Scientist: A leucine on one helix of the target, a histidine phosphatase family protein from Kineosporiaceae, sits among several hydrophobic side chains of this nanobody.

The target sequence is: MNPPSRGVRVLLWRHGRTAYNHTNRWQGQLDADLDDVGREQAARAAEVLAKQVAGVPVHLVASDLRRAADTAAALSALVGLEPVLDRRLREIDAGAWEGLTRAEIADAGMRDELDAWARGEDVRIGRTGERRSEVGLRGAQAVAEHVRAVPEGGTLVVAAHGGLLRGAVLTLLGLDPAAWNVFGGLGNCAWAELSVRVDVASGGAPVDGSWRLIRYNVSAVDY

The starting binder is: EVQLVESGGGVVQPGGSLRLSCAASGFTVSSYLMSWVRQAPGKGPEWVSSILFGGGFKLYADSVKGRFTISRDNSKNTLYLQMNSLRPEDTALYYCARDVVPSKSLDLPYSSQGTLVTVSS

Co-folded model of the target and the binder:
Amino acid sequence: MNPPSRGVRVLLWRHGRTAYNHTNRWQGQLDADLDDVGREQAARAAEVLAKQVAGVPVHLVASDLRRAADTAAALSALVGLEPVLDRRLREIDAGAWEGLTRAEIADAGMRDELDAWARGEDVRIGRTGERRSEVGLRGAQAVAEHVRAVPEGGTLVVAAHGGLLRGAVLTLLGLDPAAWNVFGGLGNCAWAELSVRVDVASGGAPVDGSWRLIRYNVSAVDY
Amino acid sequence: EVQLVESGGGVVQPGGSLRLSCAASGFTVSSYLMSWVRQAPGKGPEWVSSILFGGGFKLYADSVKGRFTISRDNSKNTLYLQMNSLRPEDTALYYCARDVVPSKSLDLPYSSQGTLVTVSS
Repeated sequence: MNPPSRGVRVLLWRHGRTAYNHTNRWQGQLDADLDDVGREQAARAAEVLAKQVAGVPVHLVASDLRRAADTAAALSALVGLEPVLDRRLREIDAGAWEGLTRAEIADAGMRDELDAWARGEDVRIGRTGERRSEVGLRGAQAVAEHVRAVPEGGTLVVAAHGGLLRGAVLTLLGLDPAAWNVFGGLGNCAWAELSVRVDVASGGAPVDGSWRLIRYNVSAVDY
Repeated sequence: EVQLVESGGGVVQPGGSLRLSCAASGFTVSSYLMSWVRQAPGKGPEWVSSILFGGGFKLYADSVKGRFTISRDNSKNTLYLQMNSLRPEDTALYYCARDVVPSKSLDLPYSSQGTLVTVSS
């Protein structure tokens, strides 16, 4: 006899555009603000997401970096919930790459590391930053922990960052970090949708092997 | 109530091997991210390794990669750390922990005793 379980819907939502996105600069954990386009992206995506969660309980979580928290705030205003902020959902710590373009990183003597990153190798970026696998692990742990707090029939919404969310998806699905380059990047304010079964008897622990990717890189323009 | 009991430490020569065990009670090990953390004398805690729920992903600190292996036995509700090619700098008190990930600032469970590994000739 299998233990009782229930389904949880998970929406992983990338923050809106910042000036660093617009100028192709690494942000990492620099606390950049949304630009005007990013605020509009967040408002538009929030309208779609609010309809998708209408009539069900919502657990709303965000990275504590402003671009993600402000993106979540657009949904907060529509659903009447304050986001729970979680620093484990921050973007990759990019070390010495933060603030730089690809060309500037290469010119600063870090071309070999940049090339390894581009090939999908699990390198520590910016000399002192994180590896993709480390980011994926902390992102997946944070998402799995927050799933436990989702009421029956409810939805988890997580506002965070492109690198963090791709890594978390790979990790939750049990995929090798080498699969990073198989997944395209999430667009600003795009989201991924996953489902997971949780074990009622264990206080909502995710059931092993039950994570499913339902949709990836969904945009408000698709509605 | 959550309890974690470490064992398997001891004195070993450089190049030697040890296997640490962590017996868990009050929760199911396979449902949580499990980690090993160590603390050398006079130093702060250092994350060593993690194994994700589901068992498919394992991560290691750069200082131990290729030498240490994390694993678990769900039937015994027990976490393991196989330590090979031990070096004097691996000397530390080793703890297992639930829900601990790599971080610049680690908090250890206060109630755990850990298991001491001493690597010396």

Colleague: That is target L137, numbering each chain sequentially rather than by an antibody scheme. All structures and binding effects here are computed, not measured, and may be mistaken.

Scientist: Binder Y32 rests against target R148. Would you expect Y32H to loosen the hold?

Colleague: No, the predicted hold is much tighter, and this becomes the running best. H32 only grazes R148, and binder D99 now lies near the like-charged target E145, so the contacts don't explain the gain.

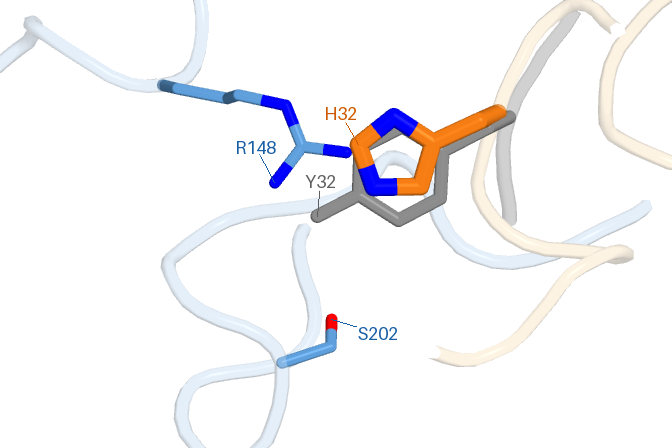
Y32H beside target R148 and S202, with the old side chain gray, the new one orange and target residues blue. Only one of the repeated predictions is pictured each time, with dashes for its possible hydrogen bonds; the description keeps to bonds found in a majority of the models.

Scientist: Binder V101 touches target R138 and Q141, while K104 forms a salt bridge with target D93 and a hydrogen bond to the T128 backbone. Does V101Y+K104S reduce the hold?

Colleague: Yes, the modelled hold is reduced. Y101 meets target R88 and R138, but S104 has no lasting partner. Losing the salt bridge may matter, though neither mutation is tested alone.

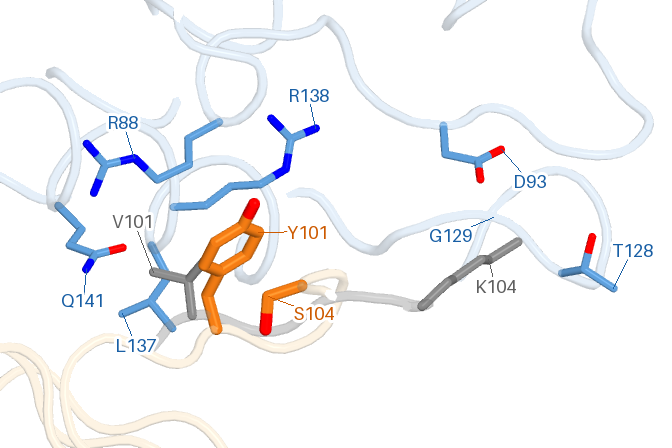
V101Y+K104S with target R88, D93, T128, R138 and Q141.

Scientist: Binder P102 lies against target E134 and L137. What does P102E do to binding?

Colleague: It greatly weakens predicted binding, leaving no reliable pose. Glutamate probably suits neither the acidic E134 nor the nonpolar L137, and the loop loses proline's rigidity.

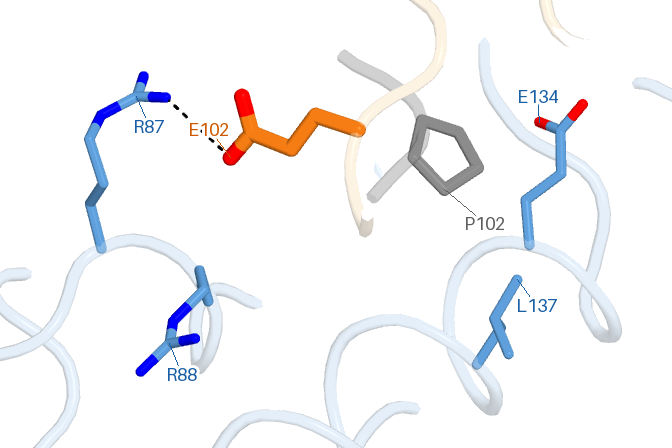
P102E with target R87, R88, E134 and L137.

Scientist: Binder L52 contacts target L137, and G54 just brushes target D208. Would you expect L52I+G54I to loosen the hold?

Colleague: Yes, it is predicted to loosen sharply, and the candidate cannot be placed with confidence. Isoleucine branches close to the backbone and might crowd either position.

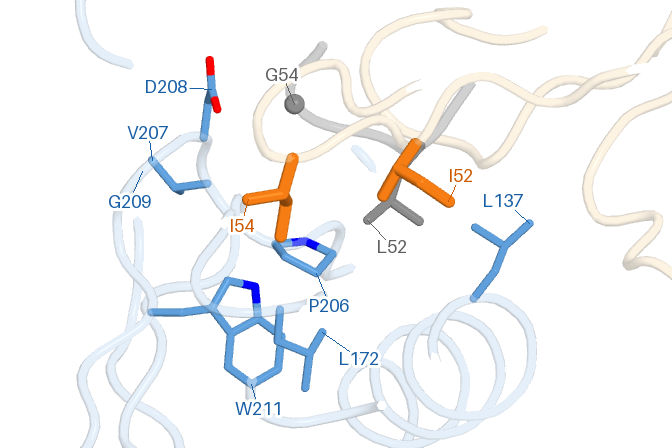
L52I+G54I laid onto the earlier design's pose, with target L137, P206, D208 and W211.

Scientist: Binder L59 sits against target S133, E134 and L137. Does L59Y reduce the hold?

Colleague: Yes, the computed hold is reduced. Y59 keeps S133 and L137 but loses E134. Other contacts rearrange, with binder L52 and F57 both leaving L137, so the larger ring may disturb the shared packing.

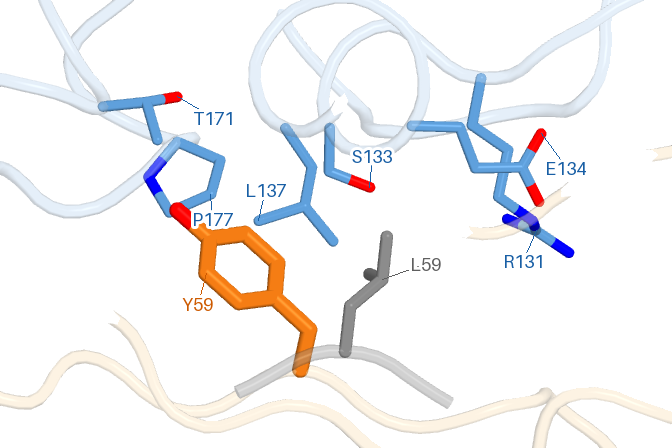
L59Y with target S133, E134 and L137.

Scientist: Binder S31 has a backbone hydrogen bond with target R148. What does S31E do to binding?

Colleague: Predicted binding is far weaker, with no dependable pose. Glutamate near arginine sounds attractive, but a backbone bond doesn't imply room for a longer, charged side chain. The cause remains unclear.

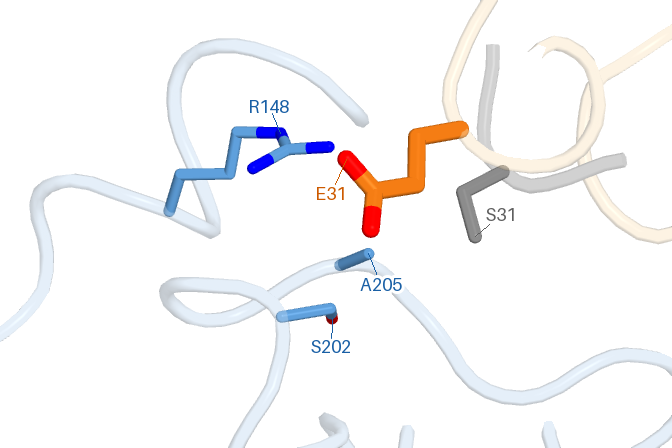
S31E with target R148, S202 and A205.

Scientist: Binder L33 leans on target L137 and Q141. Should L33F loosen the hold?

Colleague: Yes, the predicted hold loosens greatly, and the binder's placement becomes uncertain. A rigid aromatic ring may be too bulky against this helix.

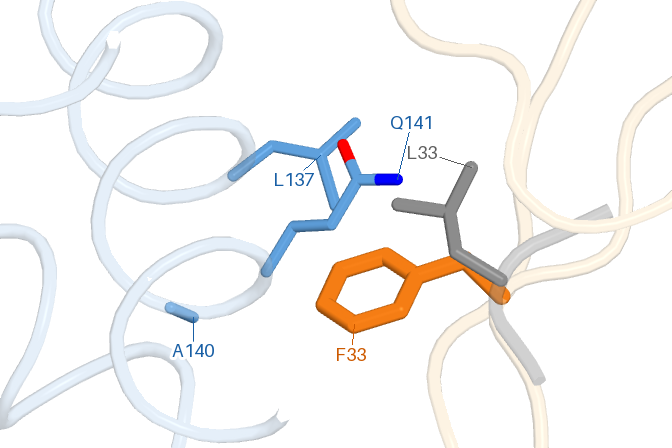
L33F with target L137, A140 and Q141.

Scientist: Binder S103 makes no consistent target contact. Does S103V reduce the hold?

Colleague: No, the modelled hold becomes firmer, and S103V joins Y32H in the running best. V103 lightly touches target R138. It may cover a little of the arginine's nonpolar stem or steady the binder's loop.

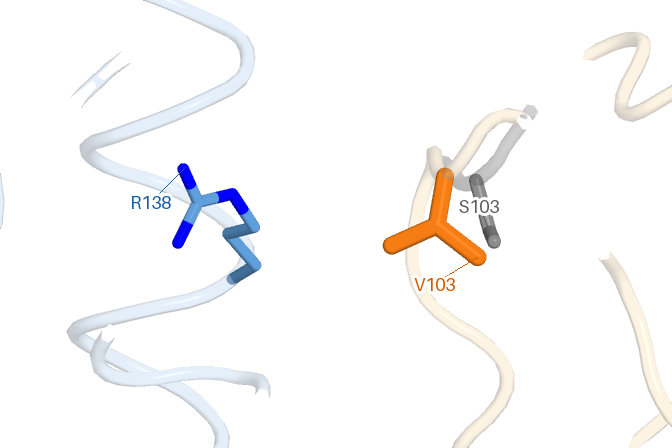
S103V with target R138.

Scientist: Binder D99 hydrogen-bonds to target Q141. What does D99L do to binding?

Colleague: It severely weakens predicted binding, and no trustworthy pose emerges. Leucine is similar in shape to aspartate, but its side chain cannot accept a hydrogen bond, which is a likely cause.

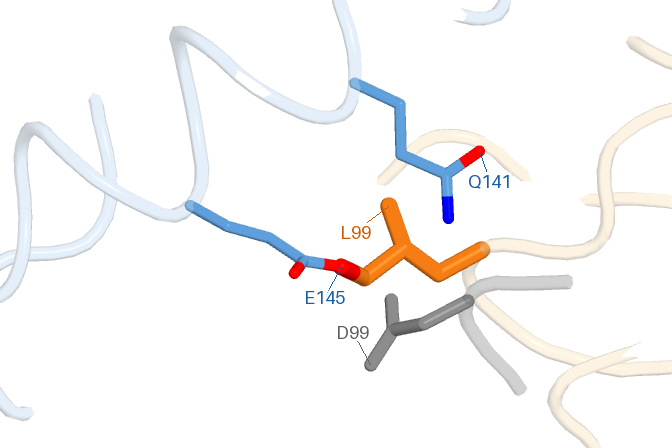
D99L with target Q141 and E145.

Scientist: Back at binder L33, which touches target L137 and Q141, would you expect L33T to loosen the hold?

Colleague: Yes, it loosens in the prediction. T33 hydrogen-bonds to Q141 but gives up L137, while contacts elsewhere with target R88, T128 and R131 are lost. The new bond apparently doesn't compensate in this candidate.

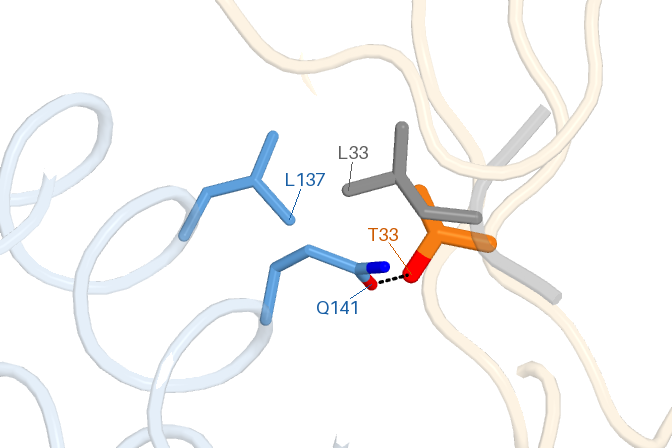
L33T with target L137 and Q141.

Scientist: Binder G54 skims target D208, and L59 meets target S133, E134 and L137. Does G54S+L59I reduce the hold?

Colleague: Yes, the computed hold is reduced. S54 settles against D208 and I59 keeps the same partners, but binder L52 loses L137 as V101 gains it. That shift may be costly, and either mutation could be responsible.

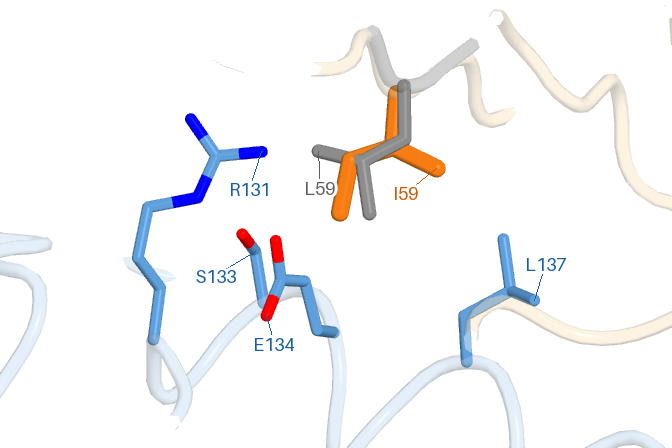
L59I with target R131, S133, E134 and L137.

Scientist: Binder S50 scarcely reaches target L137, whereas L52 presses against it. What does S50V+L52E do to binding?

Colleague: Predicted binding falls steeply, without a credible pose. Burying a charge beside L137 is a plausible cause, although S50V may contribute.

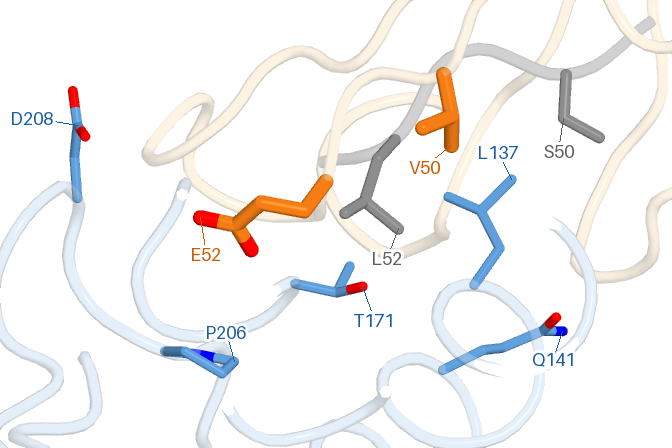
S50V+L52E with target L137, Q141, T171 and D208.

Scientist: Would you expect L33I, swapping the binder leucine against target L137 and Q141 for its isomer, to loosen the hold?

Colleague: Yes, the modelled hold is far looser, and the pose is unresolved. Both residues are hydrophobic, so side-chain shape seems to matter here.

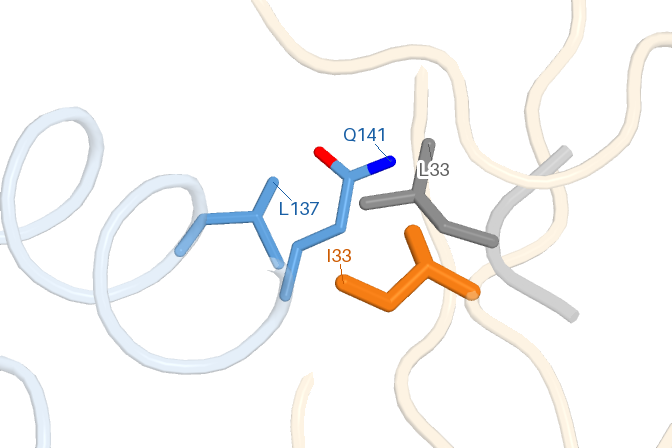
L33I with target L137 and Q141.

Scientist: Does D99F, replacing the binder aspartate bonded to target Q141, reduce the hold?

Colleague: Yes, the predicted hold is greatly reduced, with no convincing placement. Like leucine, phenylalanine offers Q141 no polar partner, and its bulk may add strain.

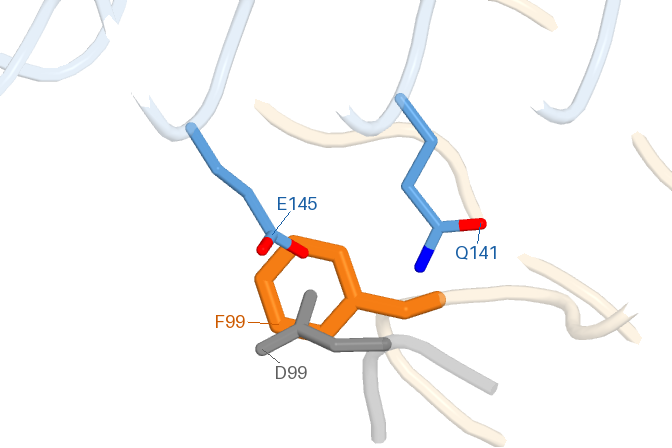
D99F with target Q141 and E145.

Scientist: Binder L33 contacts target L137 and Q141, while binder S105 has no regular partner on the target. What does L33T+S105D do to binding?

Colleague: It strengthens predicted binding, and both mutations enter the running best. T33 again bonds to Q141, and binder V101 gains L137, though K104 loses its bond to target T128. Since L33T alone fares worse on the same background, S105D makes the difference alongside T33. D105 has no stable target contact, so contacts don't explain how. It might shape the loop or attract target arginines from a distance.

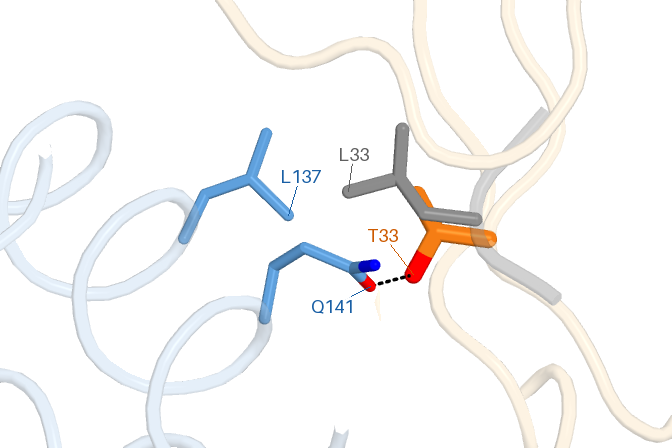
L33T, from L33T+S105D, with target L137 and Q141.

Scientist: Binder D99 still bonds to target Q141. Would you expect D99K to loosen the hold?

Colleague: Yes, the predicted hold loosens drastically, leaving the pose in doubt. Lysine might seem suited to nearby target E145, but like leucine and phenylalanine it cannot replace aspartate as a hydrogen-bond acceptor, which probably matters more.

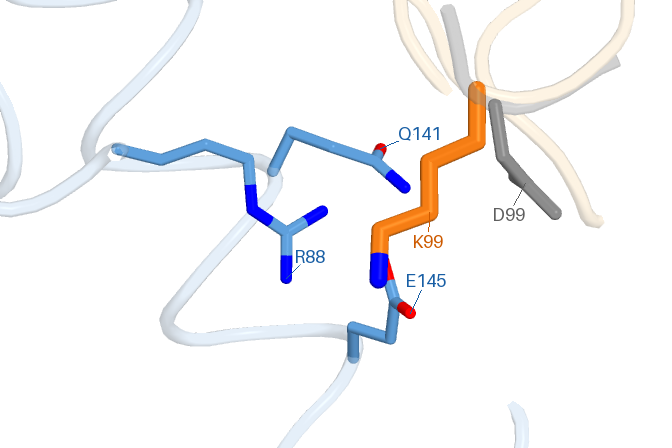
D99K laid onto the earlier design's pose, with target R88, Q141 and E145.

Scientist: Which candidate is best overall?

Colleague: The one carrying Y32H+L33T+S103V+S105D. Its predicted binding is far better than the starting binder's, and its interface is modelled with confidence.

Its sequence is: EVQLVESGGGVVQPGGSLRLSCAASGFTVSSHTMSWVRQAPGKGPEWVSSILFGGGFKLYADSVKGRFTISRDNSKNTLYLQMNSLRPEDTALYYCARDVVPVKDLDLPYSSQGTLVTVSS

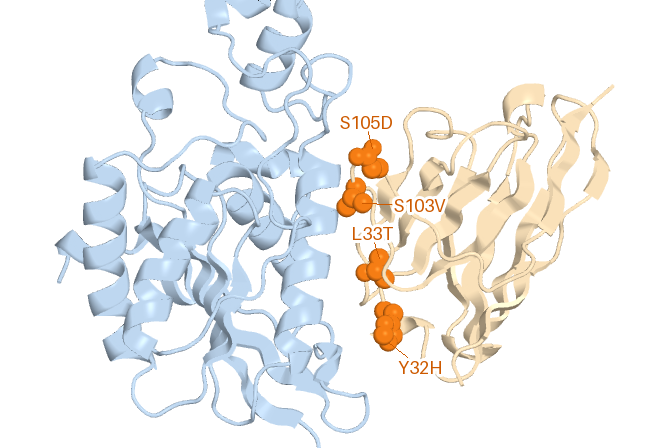
The final complex, with the target pale blue, the binder pale orange and side chains that differ from the start as orange spheres.

Scientist: What does this target want from a binder?

Colleague: The predictions favor a closely fitted hydrophobic cluster around target L137, built from binder L52, F57, L59, V101 and P102, with F53 against target A144. Target Q141 is best served by aspartate at binder position 99. Position 33 takes leucine or, better, threonine accompanied by D105. Histidine is preferred to tyrosine at 32, and valine to serine at 103, beside target R138.

Around that core, the best candidate keeps salt bridges from binder K104 to target D93 and from binder D62 to target R124 and R131. Backbone hydrogen bonds link binder S31 and Y60 to target R148 and R131, respectively, though none of these bonds is tested in isolation.

The predictions argue against glutamate at binder 31 or 102, and probably at 52. They also disfavor phenylalanine or isoleucine at 33, tyrosine at 59, and hydrophobic or positive replacements for D99.